An aspartate projects from a helix of the DUF3168 domain-containing protein of Microbacterium, placing a negative charge beside a largely nonpolar patch. This site is the target of a nanobody (VHH). All structures and changes in binding described here come from computational assessment of predicted interfaces, and none is measured.

Target sequence: MFSDIAGVRAALKERLAPDLPVRWSIEENLKQPPTEYRAPLITFEFTRFEAAPDGQELGAGQVGAAVDLVLGSPMTADEKGEDDVDQLALTLVQVLDRQSDMYWSTAEKQRLESGQWVWRIHTIVLTESKE

Starting nanobody: EVQLQASGGGLVQAGGSLRLSCAASGSVAGFKTTAWYRQSPGKERELVAKSDKHGISYADSVKGRFTISNDAAKNTVDLQMNSLKPEDTAVYYCNALVYVLLPSTMREQNVWGQGTQVTVSS

This is the structural model for those sequences.
């Protein structure tokens, strides 16, 4: 369980790093994803708090943080760049599905104006404030 | 289209071993949840082994004798069955929740395999 909102980005990086391919990095403090990629990169976009369901379904003091995992690769014109991001997206959803306090709802792929491929994975991480 | 094909069944003497294999075909990108079920004549289908987010669990009747495992390279889920008993005689079915990679999204799909007969003689 993540302990507070302020540390979510750093904690999420720590959770995901062991399963990343060597060439991929996480820039946890970059709040907007690049519009063009120079290297394989993962960034986090916080979108909102999820106070679903009112205390009745989550434990007391728990709230979901909606964080998009945005992953992009510098390769553009061949199947290699597309395969690279596809493989990582698959790896990440599997990692999320092994964590008891992380969930994903949808994942979509889009092509940037640069011709590079990006996956956006809509995730929720459970946070808990302690007394 | 995703399909699962179970194989490895057959006739074996009590105390023997068999390895069942369930191969995924089509656009399967990986396994999220895997399970083996069995059904004896006149009985309901029962869960034998399952691997999911919470780990691996087994029916009490097979604990210590059966082992579920995945082979990501072959895209299979296997059931190693040791110390077989006549009461293990059944049709065995594999079941999985698989990841499917689509052109602009990713989804999960639940799939059942065809059964494979296991017969354990005294």
């Amino acid at each position: 369980m993540f302990s507070d909102i302020a540390g979510v980005r750093a904690a999420l990086k720590e959770r995901l790093a062991p399963d990343l391919p060597v060439r991929w990095s996480i820039e946890e403090n970059l709040k907007q994803p690049p519009t063009e990629y120079r290297a394989p990169l993962i960034t986090f976009e916080f979108t909102r708090f999820e106070a679903a369901p009112d205390g009745q379904e989550l434990g007391a003091g728990q709230v979901g943080a909606a964080v998009d995992l945005v992953l992009g690769s510098p390769m553009t014109a061949d199947e290699k760049g597309e395969d690279d991001v596809d493989q990582l997206a698959l790896t990440l959803v599997q990692v999320l599905d092994r964590q008891s306090d992380m969930y994903w709802s949808t994942a979509e792929k889009q092509r940037l104006e640069s011709g590079q491929w990006v996956w956006r994975i809509h995730t929720i991480v459970l946070t808990e404030s302690k007394e | 289209e995703v399909q699962l094909q179970a194989s490895g069944g057959g006739l074996v003497q009590a105390g023997g071993s068999l390895r069942l294999s369930c191969a995924a075909s089509g656009s399967v990108a990986g396994f999220k949840t895997t399970a083996w079920y069995r059904q004896s004549p006149g009985k309901e289908r029962e869960l034998v082994a399952k691997s999911d987010k919470h780990g691996i669990s087994y029916a009490d009747s097979v604990k210590g004798r059966f082992t579920i495992s995945n082979d990501a390279a072959k895209n299979t889920v296997d059931l190693q069955m040791n110390s077989l008993k006549p009461e293990d005689t059944a049709v065995y079915y594999c079941n999985a929740l698989v990841y499917v990679l689509l052109p602009s999204t990713m989804r999960e799909q639940n799939v059942w395999g065809q059964g494979t007969q296991v017969t354990v003689s005294s």

Numbering is sequential along each chain and follows no antibody scheme. At the start, binder Lys32 forms a salt bridge with that aspartate, target Asp97, while binder Tyr99 hydrogen-bonds to it. The binder's CDR3 loop covers the target's helical Leu90 and Val93 and reaches its strand residues Trp104 and Trp119. Every replacement is made in the binder, on the best design so far, called the template.

## Design 1

The pair p.Ser104Thr and p.Met106Leu is computed to be favorable. Binder Thr104 keeps serine's backbone hydrogen bond with target Lys109. Binder Leu106, like methionine, lies against target Leu90, Val93 and Trp119, but exchanges Ala89 for Ala107, with which it also forms a backbone hydrogen bond. Binder Thr105 loses its own bond to that alanine. Leucine may seat the loop better along the strand, although the two replacements cannot be separated. Both enter the template.

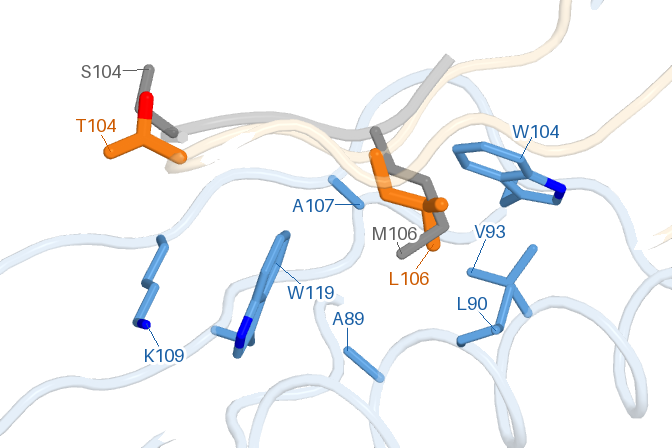
Replacements p.Met106Leu and p.Ser104Thr, with old side chains gray, new ones orange, and target residues including Leu90, Ala107 and Lys109 blue. Here and below, any dashes link polar atoms that lie close in one sampled model; the discussion ignores those that don't recur across predictions.

## Design 2

With p.Thr104Ile, p.Thr105Ser and p.Leu106Val, the design scores below the template. Both backbone bonds survive, binder Ser105 meets target Glu108, and binder Ala29 gains a backbone hydrogen bond to target Gln94. However, binder Val106 loses target Val93 while picking up Trp104, suggesting that the shorter side chain fills the space between helix and strand less well. The template stands.

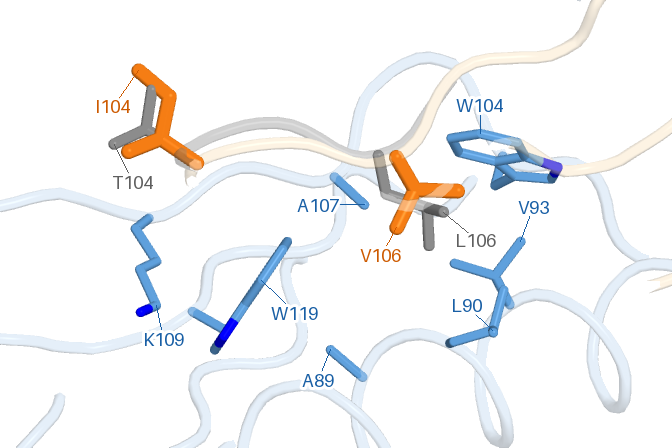
Replacements p.Leu106Val and p.Thr104Ile beside target Val93, Trp104 and Lys109.

## Design 3

The predicted effect of p.Tyr99Arg, p.Thr105Val and p.Leu106Arg is strongly negative. No reliable binding arrangement emerges, so only the old contacts can guide an explanation. Binder Tyr99 and Leu106 both cover target Leu90 and Val93 in the template, and burying charged arginines against these hydrocarbon side chains is probably costly.

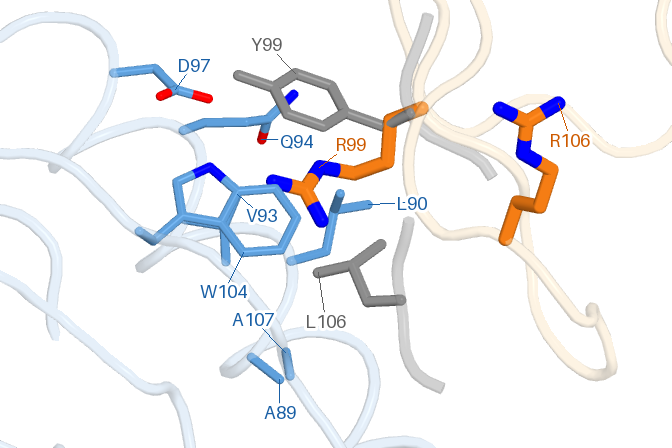
Replacements p.Leu106Arg and p.Tyr99Arg laid onto the template's pose, with target Leu90, Val93 and Asp97.

## Design 4

Combining p.Tyr99His with p.Leu106Lys scores far below the template, and the binder's placement becomes uncertain. Histidine may be too short to reproduce tyrosine's hydrogen bond to target Asp97. Lysine would bring a charge among target Leu90, Val93 and Trp119, none of which can compensate for the water it must shed.

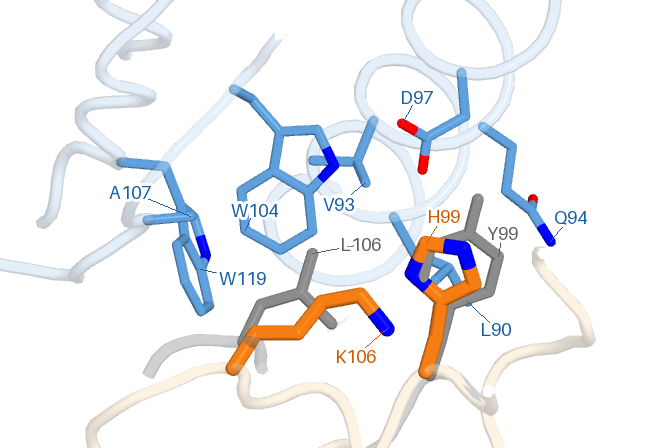
Replacements p.Leu106Lys and p.Tyr99His superimposed on the template's pose, near target Val93, Asp97 and Trp119.

## Design 5

Together, p.Leu101Ser, p.Thr104Ser and p.Glu108Phe are computed to be highly unfavorable. The complex cannot be modelled with confidence. Serine at binder position 104 is compatible with the starting interface, so suspicion falls on the other changes: losing binder Leu101 from against target Asp86 and Trp119, or introducing a bulky ring beside target Trp104.

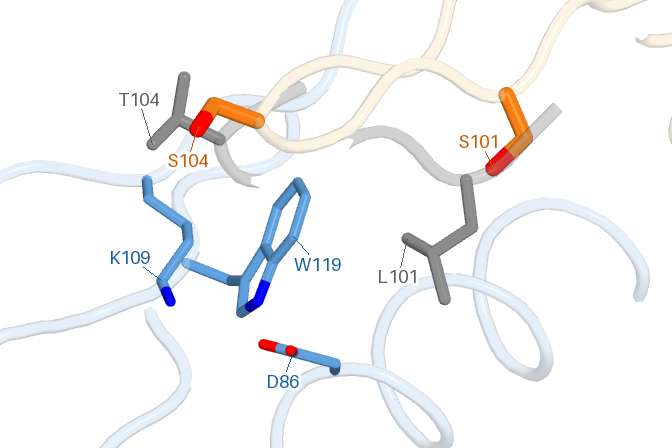
Replacements p.Thr104Ser and p.Leu101Ser with target Asp86, Lys109 and Trp119.

## Design 6

For p.Lys53Tyr with p.Leu106Lys, the predicted effect is large and negative, with no dependable pose. In the template, binder Lys53 of CDR2 rests against target Asp97 and Ser100 and hydrogen-bonds to the backbone of Gln99 and Met102. Tyrosine lacks the ammonium group suited to such bonds, and lysine at binder position 106 again faces nonpolar surroundings. Either could explain the result.

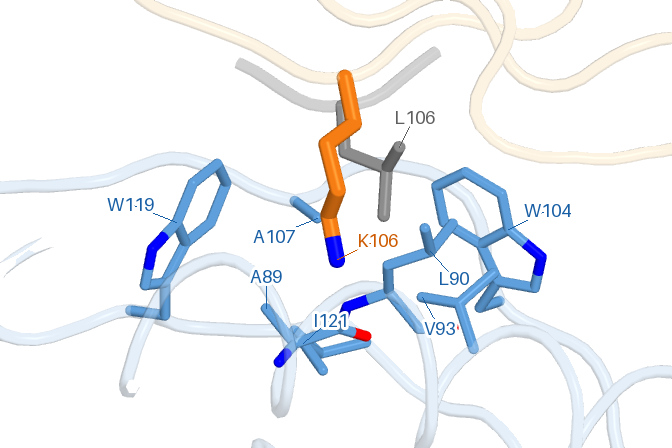
Replacement p.Leu106Lys placed on the template's pose, among target Leu90, Val93, Trp119 and Ile121.

## Design 7

A design carrying p.His54Asn, p.Thr104Trp and p.Glu108Tyr scores far below the template and has no trustworthy docked structure. In the template, binder His54 makes no lasting contact, Thr104 bonds through its backbone to target Lys109, and binder Glu108 lies against target Trp104. Two large aromatic side chains might crowd the loop's approach to the strands, but the contacts do not establish this.

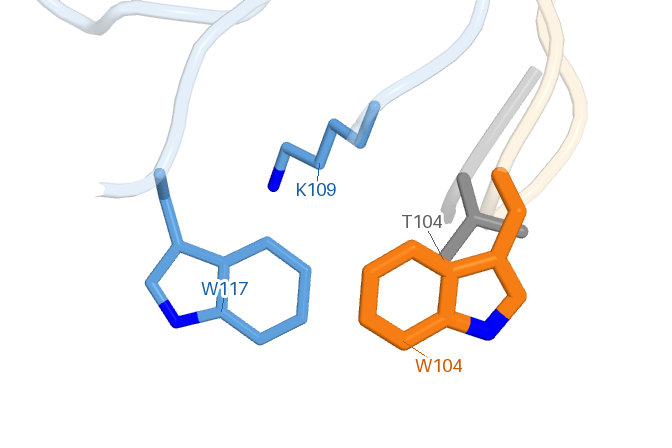
Replacement p.Thr104Trp near target Lys109 and Trp117.

## Design 8

The set p.Tyr99Trp, p.Leu102Phe and p.Thr104Gly is computed to be strongly unfavorable, leaving the binding geometry unresolved. Tryptophan is larger than tyrosine and lacks its hydroxyl for target Asp97, while glycine may loosen the backbone that pairs with target Lys109. Binder Leu102 only grazes target Trp119, so its part is unclear.

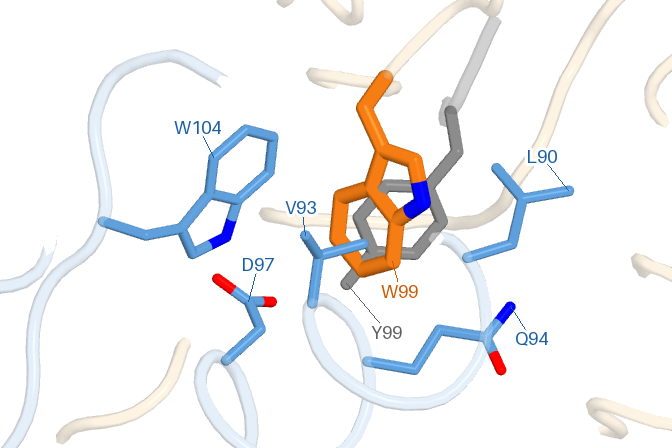
Replacement p.Tyr99Trp with target Leu90, Val93, Gln94 and Asp97.

## Design 9

Introducing p.Pro103Ile and p.Thr105Lys has a strongly negative predicted effect. The binder adopts a different pose, in which its Ile103 has no stable partner and its Lys105 merely brushes target Asp54. Both original residues touch the target only lightly, so lost contacts explain little. Proline may instead help to hold the loop's shape.

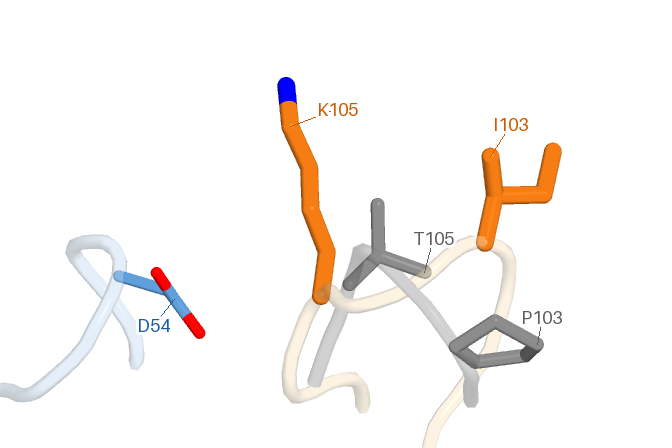
Replacements p.Thr105Lys and p.Pro103Ile, with the old binder laid onto the new pose and target Asp54 drawn.

## Design 10

The combination of p.Tyr99Asn, p.Leu102Gly and p.Thr105Asp scores far below the template, and no convincing complex is predicted. Binder Leu102 and Thr105 are peripheral, whereas Tyr99 spans target Leu90, Val93, Gln94 and Trp104. A small, polar asparagine probably cannot cover that surface, and the new aspartate might also be repelled by target Glu108.

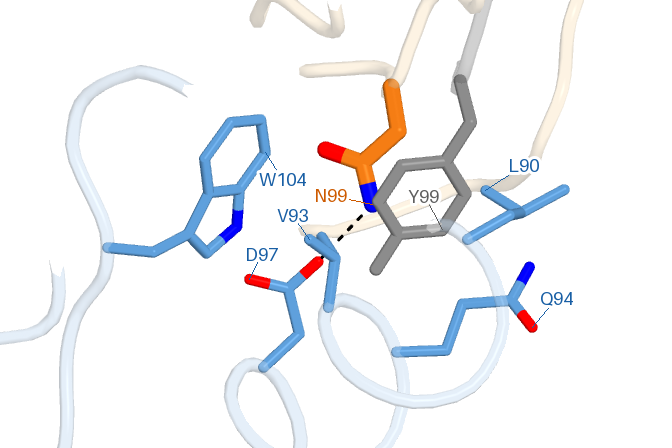
Replacement p.Tyr99Asn beside target Val93, Asp97 and Trp104.

## Design 11

The predicted effect of p.Leu102Gly, p.Glu108Val and p.Gln109Glu is positive. Binder Glu108 sits close to the like charge of target Asp97; valine removes that charge while preserving contact with target Trp104. Binder Gly102 skims target Trp119 as leucine does, and binder position 109 has no steady contact before or after. Relief of repulsion is therefore a plausible explanation, though it is not tested alone. All three replacements are carried forward.

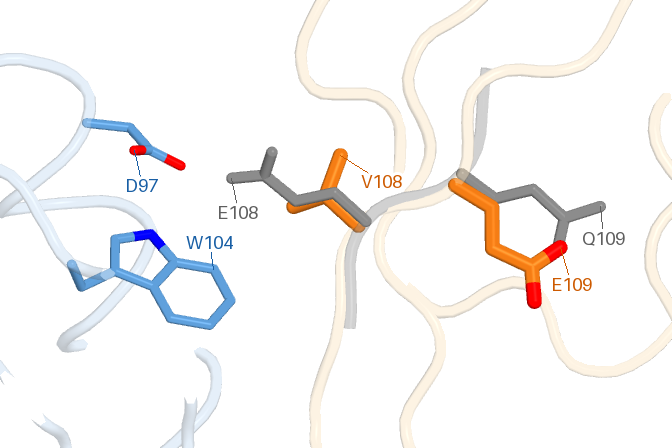
Replacements p.Glu108Val and p.Gln109Glu with target Asp97 and Trp104.

## Design 12

Pairing p.Tyr99Phe with p.Leu106Phe is computed to be very unfavorable, and the binder cannot be placed reliably. The first removes the hydroxyl that bonds to target Asp97. The second puts a rigid ring where leucine fits among target Ala89, Leu90, Val93, Ala107 and Trp119. Nonpolar character alone thus seems insufficient at one or both positions.

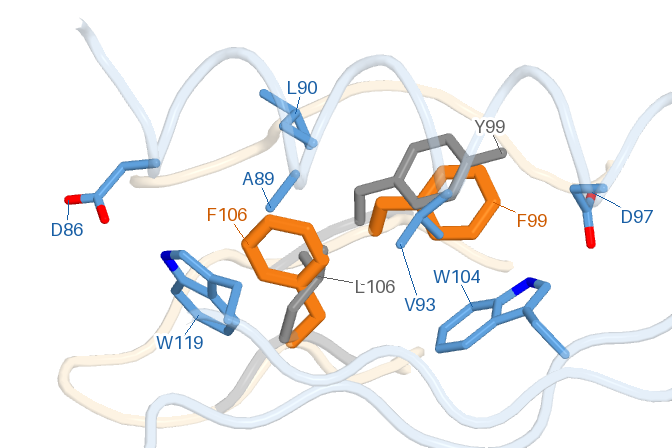
Replacements p.Leu106Phe and p.Tyr99Phe among target Leu90, Val93, Asp97 and Trp119.

## Design 13

With p.Leu101Phe, p.Leu106Ile and p.Arg107Leu, the design scores above the template. Binder Phe101 retains target Asp86 and Trp119 and also reaches Leu90. Binder Ile106 preserves leucine's packing and its backbone bond with target Ala107, while binder Leu107 gives up arginine's faint contact with target Trp104. Broader coverage of the nonpolar patch by the new ring may account for the gain, but the replacements are only seen together. All three join the template.

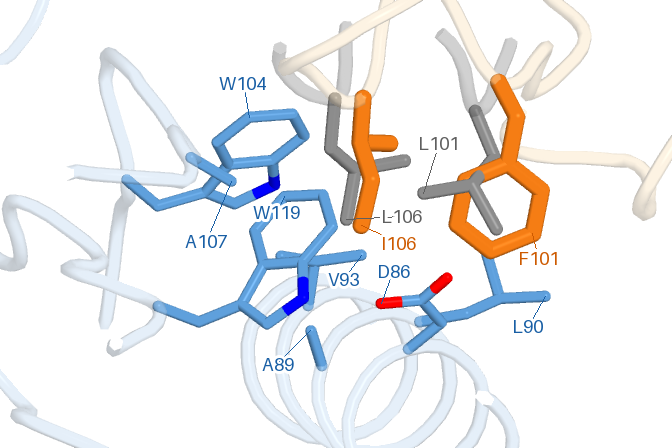
Replacements p.Leu106Ile and p.Leu101Phe beside target Asp86, Leu90, Val93 and Trp119.

## Design 14

Making p.Lys53Ser, p.Thr105Trp and p.Ile106Tyr has a large negative predicted effect, and the interface is no longer well defined. Serine is probably too short for lysine's bonds to the backbone of target Gln99 and Met102. Tyrosine may overfill the space isoleucine occupies beside target Val93, and tryptophan adds bulk where binder Thr105 meets target Glu108.

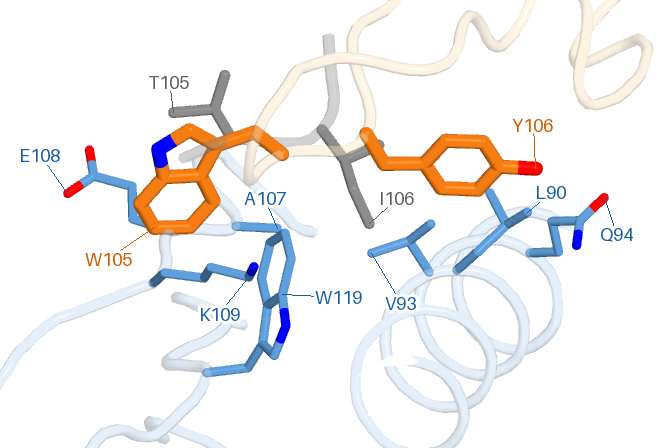
Replacements p.Ile106Tyr and p.Thr105Trp overlaid on the template's pose, with target Val93, Glu108 and Trp119.

## Design 15

The replacements p.Gly30His, p.Lys53Arg and p.Tyr99Phe are computed to be strongly unfavorable, with no credible pose. Arginine keeps the positive charge, but its broad guanidinium group may not fit where lysine meets the target backbone. Phenylalanine again cannot hydrogen-bond to target Asp97. Binder Gly30 has no regular contact that would explain any effect of its replacement.

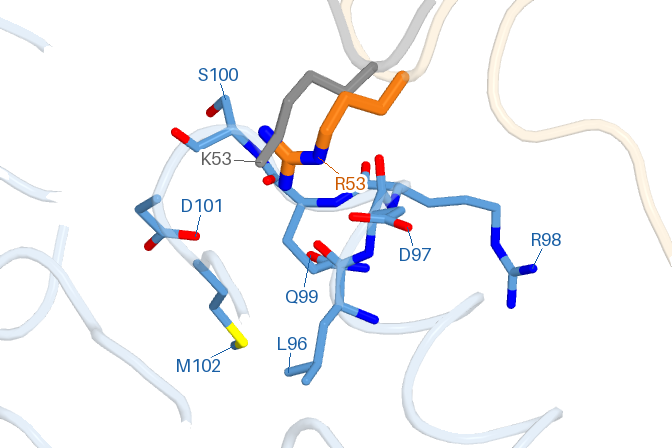
Replacement p.Lys53Arg set onto the template's pose, near target Asp97, Gln99, Ser100 and Met102.

## Design 16

A design with p.Tyr99Leu, p.Phe101Arg and p.Thr104Asp scores far below the template. Binder Leu99 keeps target Gln94 and Trp104 but loses Leu90, Val93 and the bond to Asp97. Binder Arg101 keeps target Leu90 and hydrogen-bonds to Gln87, but leaves Asp86 and Trp119. Binder Asp104 retains the backbone bond with target Lys109 and adds packing there, while binder Ile106 trades target Val93 for Trp104. New contacts from binder Ala29 and Lys53 apparently cannot offset the poorer coverage of the helix.

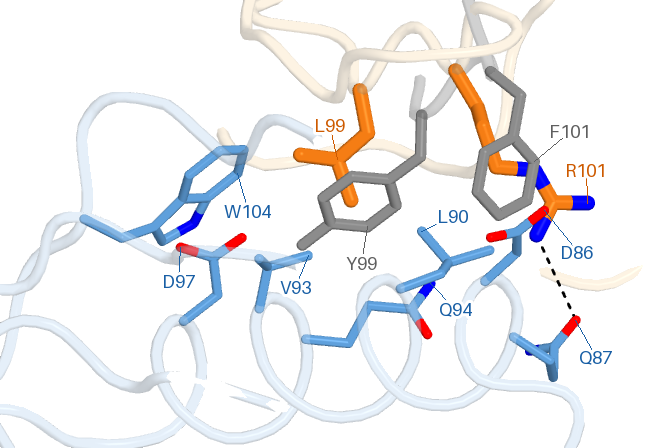
Replacements p.Tyr99Leu and p.Phe101Arg with target Gln87, Leu90, Val93 and Asp97.

## What the target asks of a binder

Design 13 is the best overall. It scores far above the starting nanobody, and its interface is predicted with confidence. Relative to the start, it carries p.Leu101Phe, p.Leu102Gly, p.Ser104Thr, p.Met106Ile, p.Arg107Leu, p.Glu108Val and p.Gln109Glu.

Final sequence: EVQLQASGGGLVQAGGSLRLSCAASGSVAGFKTTAWYRQSPGKERELVAKSDKHGISYADSVKGRFTISNDAAKNTVDLQMNSLKPEDTAVYYCNALVYVFGPTTILVENVWGQGTQVTVSS

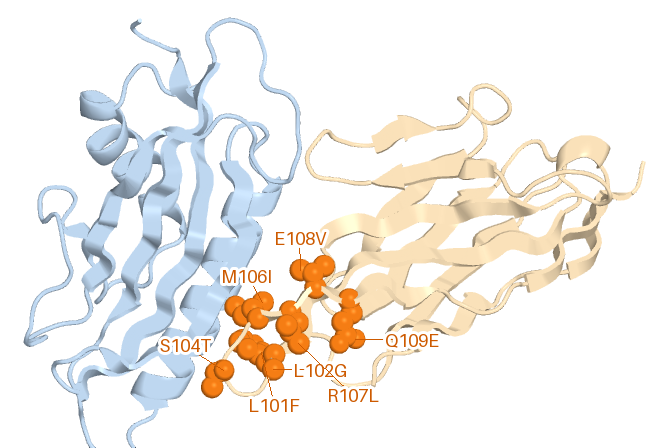
The whole final complex, with the target pale blue, the binder pale orange and side chains that differ from the start as orange spheres.

Because every design combines replacements, preferences at single positions remain inferences. The predictions favor nonpolar coverage of target Leu90, Val93 and Trp119, supplied by binder Tyr99, a large hydrophobic residue such as phenylalanine at 101, and leucine or isoleucine at 106. Around target Asp97, they favor keeping the hydroxyl of binder Tyr99 and the salt bridge from binder Lys32, with a compact, uncharged residue at binder position 108. They also favor retaining the hydrogen bonds to the target's backbone, from binder Lys53 to Gln99 and Met102, and from the main chain of binder positions 104 and 106 to Lys109 and Ala107.

The predictions disfavor designs that replace binder Tyr99 or Lys53, even conservatively, or that put a polar residue at 101, an aromatic ring at 108, or a positive charge or aromatic ring at 106.